# Mutating a nanobody against an alpha/beta hydrolase

The target was an alpha/beta hydrolase, possibly a single domain of it: MRAGRYNRRSVPAPREESMSEEERRTQLIDGPVGKLQLLIDRPGMPVRGIALISHPQPLLGGSPKHRVPLTLSRKLCSAGWLTVRPSFRGVEGSEGAYAEGIGEAQDMLAVIAYLRNEYPRLPLALVGFSFGAYVFARVASELSPPADAIVLMGLPVGTVPGGRDYQAQAVPAECLLLHGEADEMAPLANLLAWARPHQREVLLYAGADHFFKGCLEKAVERVLQHLQRTAT

The starting nanobody, numbered sequentially along its chain, was: QVQLVETGGGLVQAGGSLRLSCATSGFILSEALAGWYRQAPGKERELVASIGIRGNTYYADSVKGRFTISRDNAKNTISLEMNSLKPDDTAVYYCNIIYLGPNGSFNWGQGTQVTVSS

Nothing here was measured, and every structure and outcome is a computed prediction.

## Design 1: F106L

The binder's Phe106, in CDR3, rested against the target's Gly31, Pro32 and Ala110. In the predictions, the F106L variant looked like a better binder than the starting nanobody, and it became the working design.

Leucine kept the contacts with Gly31 and Pro32 but lost Ala110. The contacts alone did not explain the gain, though a smaller nonpolar side chain may have fitted this spot more comfortably.

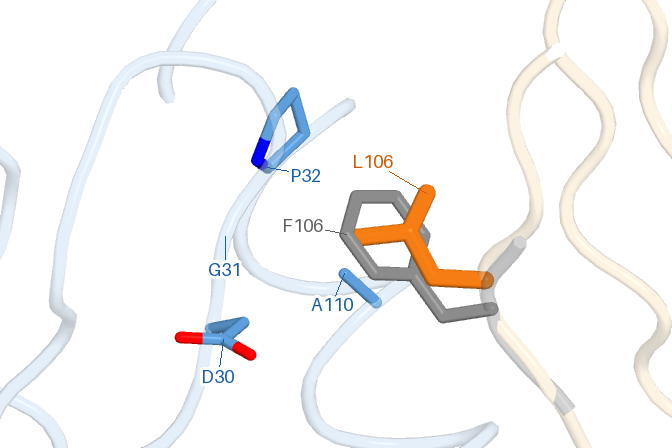
F106L beside the target's Asp30, Gly31, Pro32 and Ala110, with the old side chain gray, the new one orange and target residues blue. Dashes in these pictures mark polar contacts in a single prediction; the text goes by what most predictions agree on, which may be fewer bonds.

## Design 2: L33A and L106K

The binder's Leu33, in CDR1, grazed the target's Gln106, Leu109 and Glu142, while its Leu106 lay against Gly31 and Pro32. For this binder, L33A with L106K was predicted to hinder binding severely, and both were dropped.

The complex could not be modelled reliably, so no new contacts could be read. Alanine removed nonpolar bulk and lysine brought charge to a nonpolar contact, and either could have been responsible.

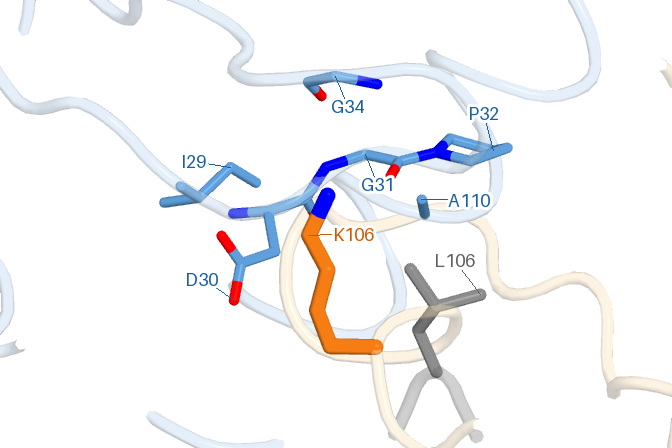
L106K, laid onto the earlier design's pose, near the target's Asp30, Gly31, Pro32 and Ala110.

## Design 3: L106Q

L106Q alone replaced the binder leucine that met the target's Gly31 and Pro32. Compared with the working design, predicted binding came out worse, so leucine stayed.

Glutamine traded those contacts for a hydrogen bond to the backbone of the target's Asp30. The binder's Arg45 also gained a hydrogen bond to the target's Pro32 backbone, and its Ser50 gained one to the target's Gln106. Such bonds replace bonds to water, so in this setting they may not have repaid the lost packing.

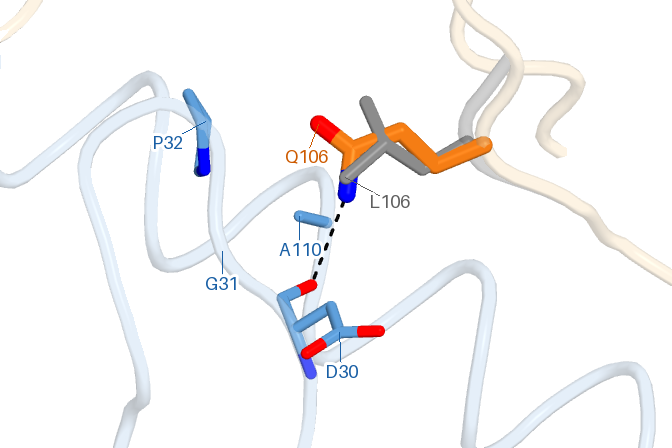
L106Q with the target's Asp30, Gly31, Pro32 and Ala110.

## Design 4: N56R

The binder's Asn56, in CDR2, only brushed the target's Glu142. Judged against the working design, N56R conferred essentially no change in predicted binding and was not kept.

Arginine formed a salt bridge with Glu142 and hydrogen bonds to the target's Ser141 and Gln169. The cost of stripping water from a long, charged side chain and holding it still may have cancelled the benefit.

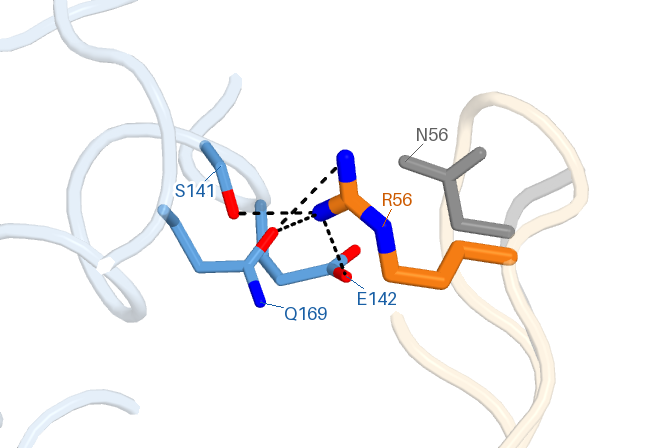
N56R with the target's Ser141, Glu142 and Gln169.

## Design 5: L33V and N103G

The binder's Leu33 lightly touched the target's Gln106, Leu109 and Glu142, and its Asn103, in CDR3, skimmed Arg116, Asn117 and Pro120. With L33V and N103G, affinity was expected to increase. Both joined F106L in the working design.

The binder's new Val33 sat firmly against Leu109 and Glu142, while Gly103 made only slight contact with Arg116 and Asn117. The binder's Ile53 also settled against Glu142 and hydrogen-bonded to it through its own backbone. Compact valine may have let the surfaces close up, or glycine may have eased the CDR3 loop, but their contributions could not be separated.

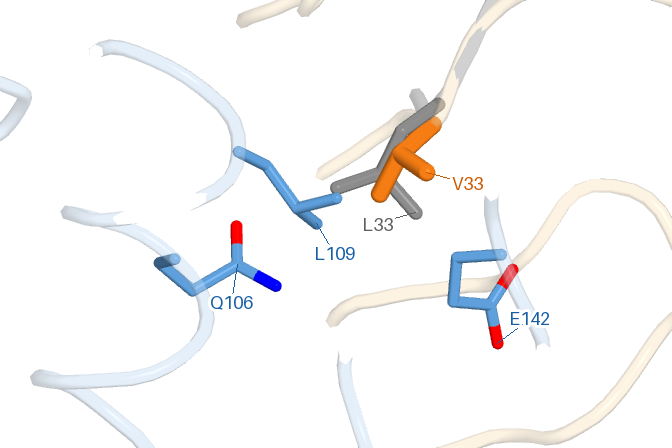
L33V with the target's Gln106, Leu109 and Glu142.

## Design 6: I28T and P102R

Neither the binder's Ile28, in CDR1, nor its Pro102, in CDR3, had a lasting contact with the target. Predicted affinity following I28T and P102R turned out about the same, and the working design stood.

Threonine and arginine found no stable partners either, which probably explained why such different chemistry mattered so little.

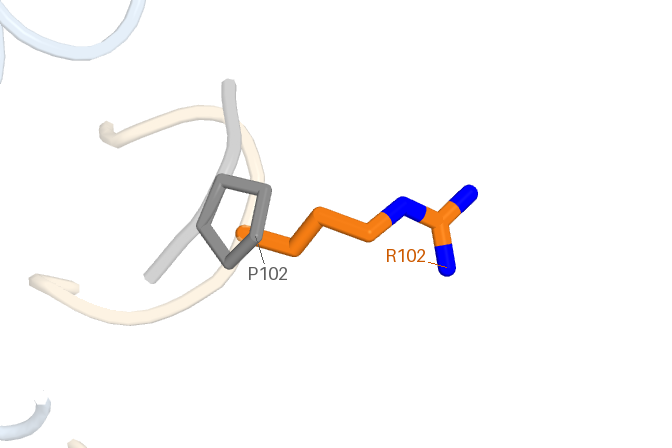
P102R, with no target residue near enough to draw.

## Design 7: I28T and N56R

The binder's Ile28 was clear of the target, and its Asn56 now brushed both Glu142 and Gln169. The variant with I28T and N56R looked like neither a better nor a worse binder in the predictions, so neither mutation was kept.

Thr28 remained out of contact. Arg56 again paired with the target's Glu142 and hydrogen-bonded to Ser141 and Gln169, also leaning on the latter. It lay near the target's Arg138 too, where repulsion may have added to the costs suggested for design 4.

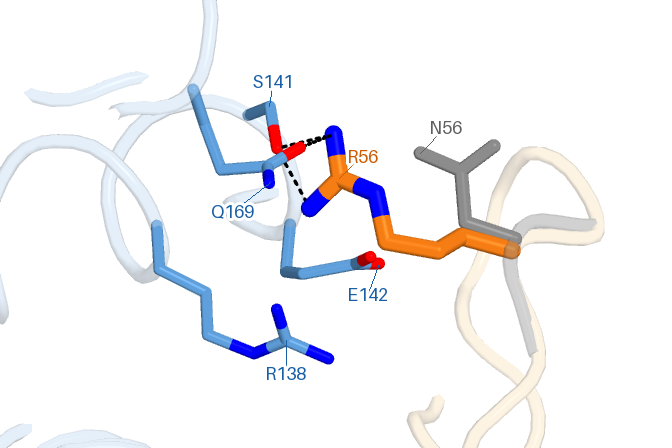
N56R with the target's Arg138, Ser141, Glu142 and Gln169.

## Design 8: L106Q

L106Q returned in a working design that now carried L33V and N103G, and whose Leu106 rested only on the target's Gly31. For this binder, the mutation was predicted to be roughly neutral, and leucine was retained.

Glutamine again hydrogen-bonded to the target's Asp30 backbone, and the binder's Ile98 gained contact with Ala110. With the Pro32 contact already gone, leucine perhaps had less to lose than in design 3. The same mutation could thus fare differently in a different background.

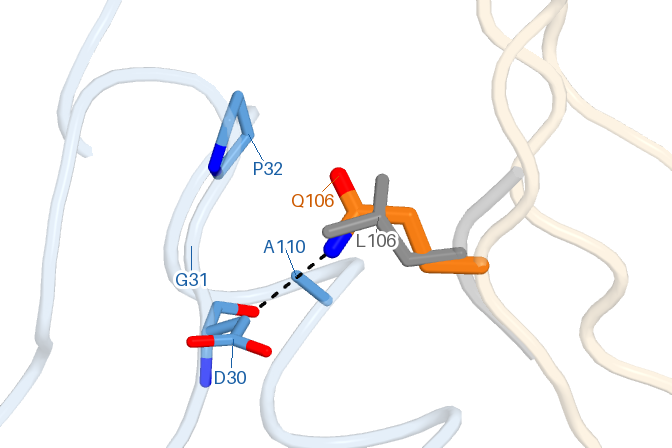
L106Q near the target's Asp30, Gly31, Pro32 and Ala110.

## Design 9: Y58Q and L100V

The binder's Tyr58, in CDR2, lay against the target's Ile102. Its Leu100, in CDR3, nestled among Leu109, Ile112, Ala113 and Leu143, with a hydrogen bond from its backbone to Arg116. Set against the working design, Y58Q with L100V left predicted binding about level, and the pair was not adopted.

Gln58 still met Ile102 and added a hydrogen bond to the target's Arg138. Val100 lost only Ala113, and the binder's Gly103 gained a backbone-to-backbone hydrogen bond with Arg116. Valine seemingly preserved enough nonpolar contact, although opposing effects could have cancelled.

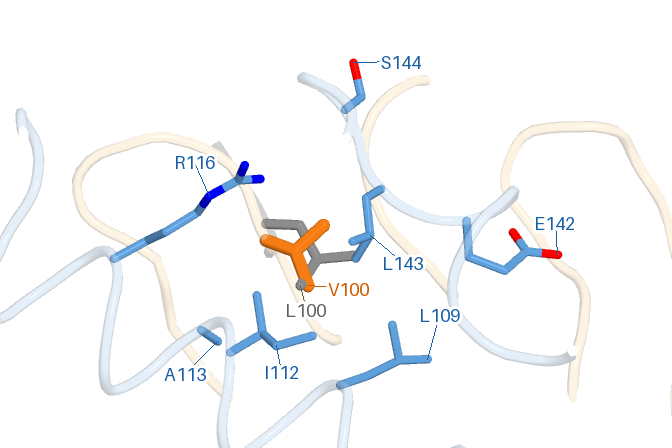
L100V among the target's Leu109, Ile112, Ala113, Arg116 and Leu143.

## Design 10: Y99T and S105N

The binder's Tyr99 and Ser105, both in CDR3, each just reached the target's Ala113. Judged against the working design, Y99T with S105N conferred greatly diminished predicted binding, and both were discarded.

The new residues still grazed Ala113, but contacts shifted elsewhere. The binder's Leu100 lost Ile112 and Ala113, its Val33 lost Glu142, and its Leu106 regained Pro32. One or both original residues may have supported the shape of CDR3, so a faint target contact did not guarantee that a position was free to change.

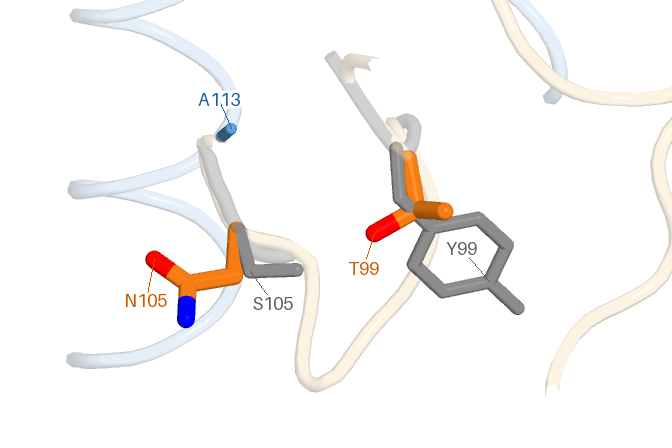
Y99T and S105N beside the target's Ala113.

## Design 11: I28T

I28T alone changed a binder residue with no persistent target contact. Affinity was expected to stay put, and the working design kept isoleucine.

Threonine did not engage the target either. In line with designs 6 and 7, this position appeared to lie outside the interface.

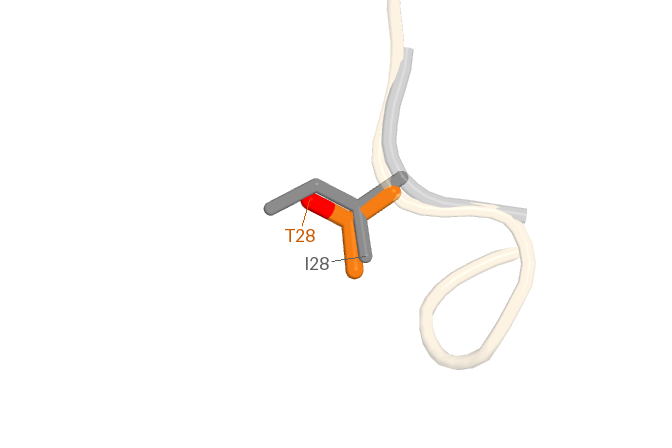
I28T, with no target residue close enough to show.

## Design 12: I53T and G103R

The binder's Ile53, in CDR2, rested on the target's Glu142 and Ser144 and hydrogen-bonded to Glu142 through its own backbone. Its Gly103 skimmed Arg116 and Asn117. Computed affinity following I53T and G103R was essentially unchanged, and neither was carried forward.

Thr53 kept the backbone bond and the Ser144 contact, exchanging its packing against Glu142 for a hydrogen bond to that residue's backbone. Arg103 only brushed Arg116, Asn117 and Pro120. The binder's Leu100 lost Ile112 and Ala113, so that loss alone probably did not explain design 10.

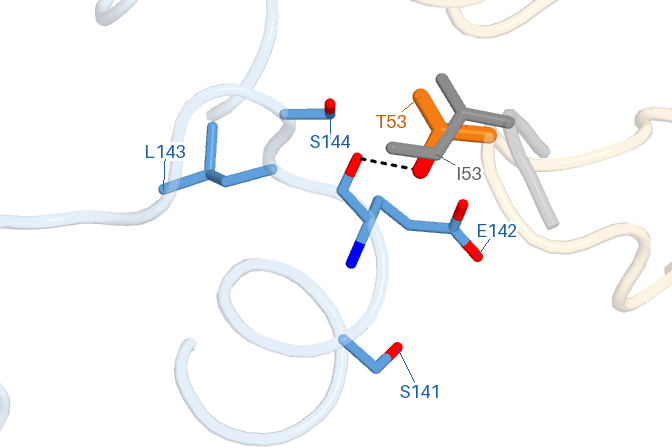
I53T with the target's Ser141, Glu142, Leu143 and Ser144.

## Design 13: G52R

The binder's Gly52, in CDR2, made only glancing contact with the target's Glu142. The G52R variant looked like a far worse binder than the working design in the predictions, so glycine stayed.

Arginine pressed against Glu142 and formed a salt bridge, but also approached the target's positively charged Arg138. Arg56 had met both residues without a predicted penalty, so repulsion was unlikely to be the whole story. Position 52 may have lacked room for a large side chain, or needed glycine's backbone flexibility.

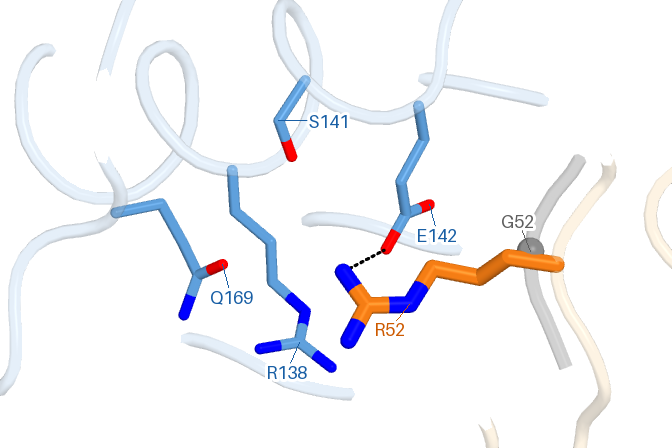
G52R with the target's Arg138, Ser141, Glu142 and Gln169.

## Design 14: L100G and G104P

The binder's Leu100 contacted the target's Leu109, Ile112, Ala113 and Leu143 and held its backbone bond to Arg116. Its Gly104, also in CDR3, brushed Ala113, Arg116 and Asn117. Together, L100G and G104P were predicted to hinder binding greatly and were not kept.

Gly100 retained only the backbone bond, and Pro104 had no lasting target contact. The binder's Gly103 gained a backbone hydrogen bond to Asn117, and its Leu106 regained Pro32. Uncovering the nonpolar patch, which valine had largely covered, was a plausible cause, but proline could also have distorted the loop.

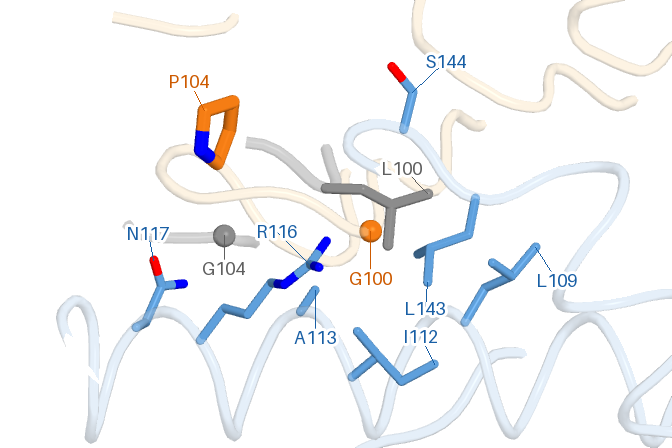
L100G and G104P near the target's Leu109, Ile112, Ala113, Arg116, Asn117 and Leu143.

## The final design

The best overall was design 5, which carried L33V, N103G and F106L and was predicted to bind far better than the start, with a confidently modelled interface.

Its sequence was: QVQLVETGGGLVQAGGSLRLSCATSGFILSEAVAGWYRQAPGKERELVASIGIRGNTYYADSVKGRFTISRDNAKNTISLEMNSLKPDDTAVYYCNIIYLGPGGSLNWGQGTQVTVSS

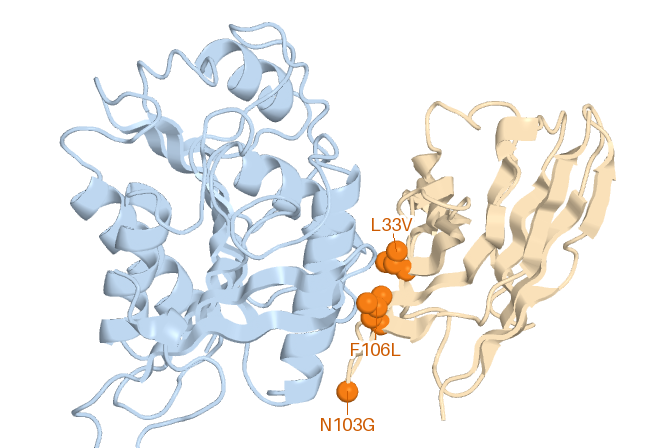
The final complex, with the target pale blue, the binder pale orange and side chains that differ from the start as orange spheres.

## What this target wants from a binder

The predictions favored nonpolar side chains over the target's helical Leu109, Ile112 and Ala113 and the nearby Leu143. The binder's Leu100 covered this patch, with Ile98 and Val33 also meeting Leu109. Valine at 100 was tolerated alongside Y58Q. At the target's Gly31 and Pro32, they favored leucine over phenylalanine at binder position 106, with glutamine at best equal, while the framework's Tyr37 and Trp108 covered Pro32. The binder's Tyr58 covered the target's Ile102.

The lasting hydrogen bonds involved backbone atoms, linking the binder's Ile53 to Glu142, Arg54 to Ser141 and Leu100 to Arg116. Added salt bridges to Glu142 brought no predicted gain, nor did the changes at binder positions 28 and 102.

The predictions argued against arginine at binder position 52, and against the pairs L33A with L106K, Y99T with S105N, and L100G with G104P. Overall, they favored compact nonpolar packing and a well-supported CDR3 over extra polar contacts.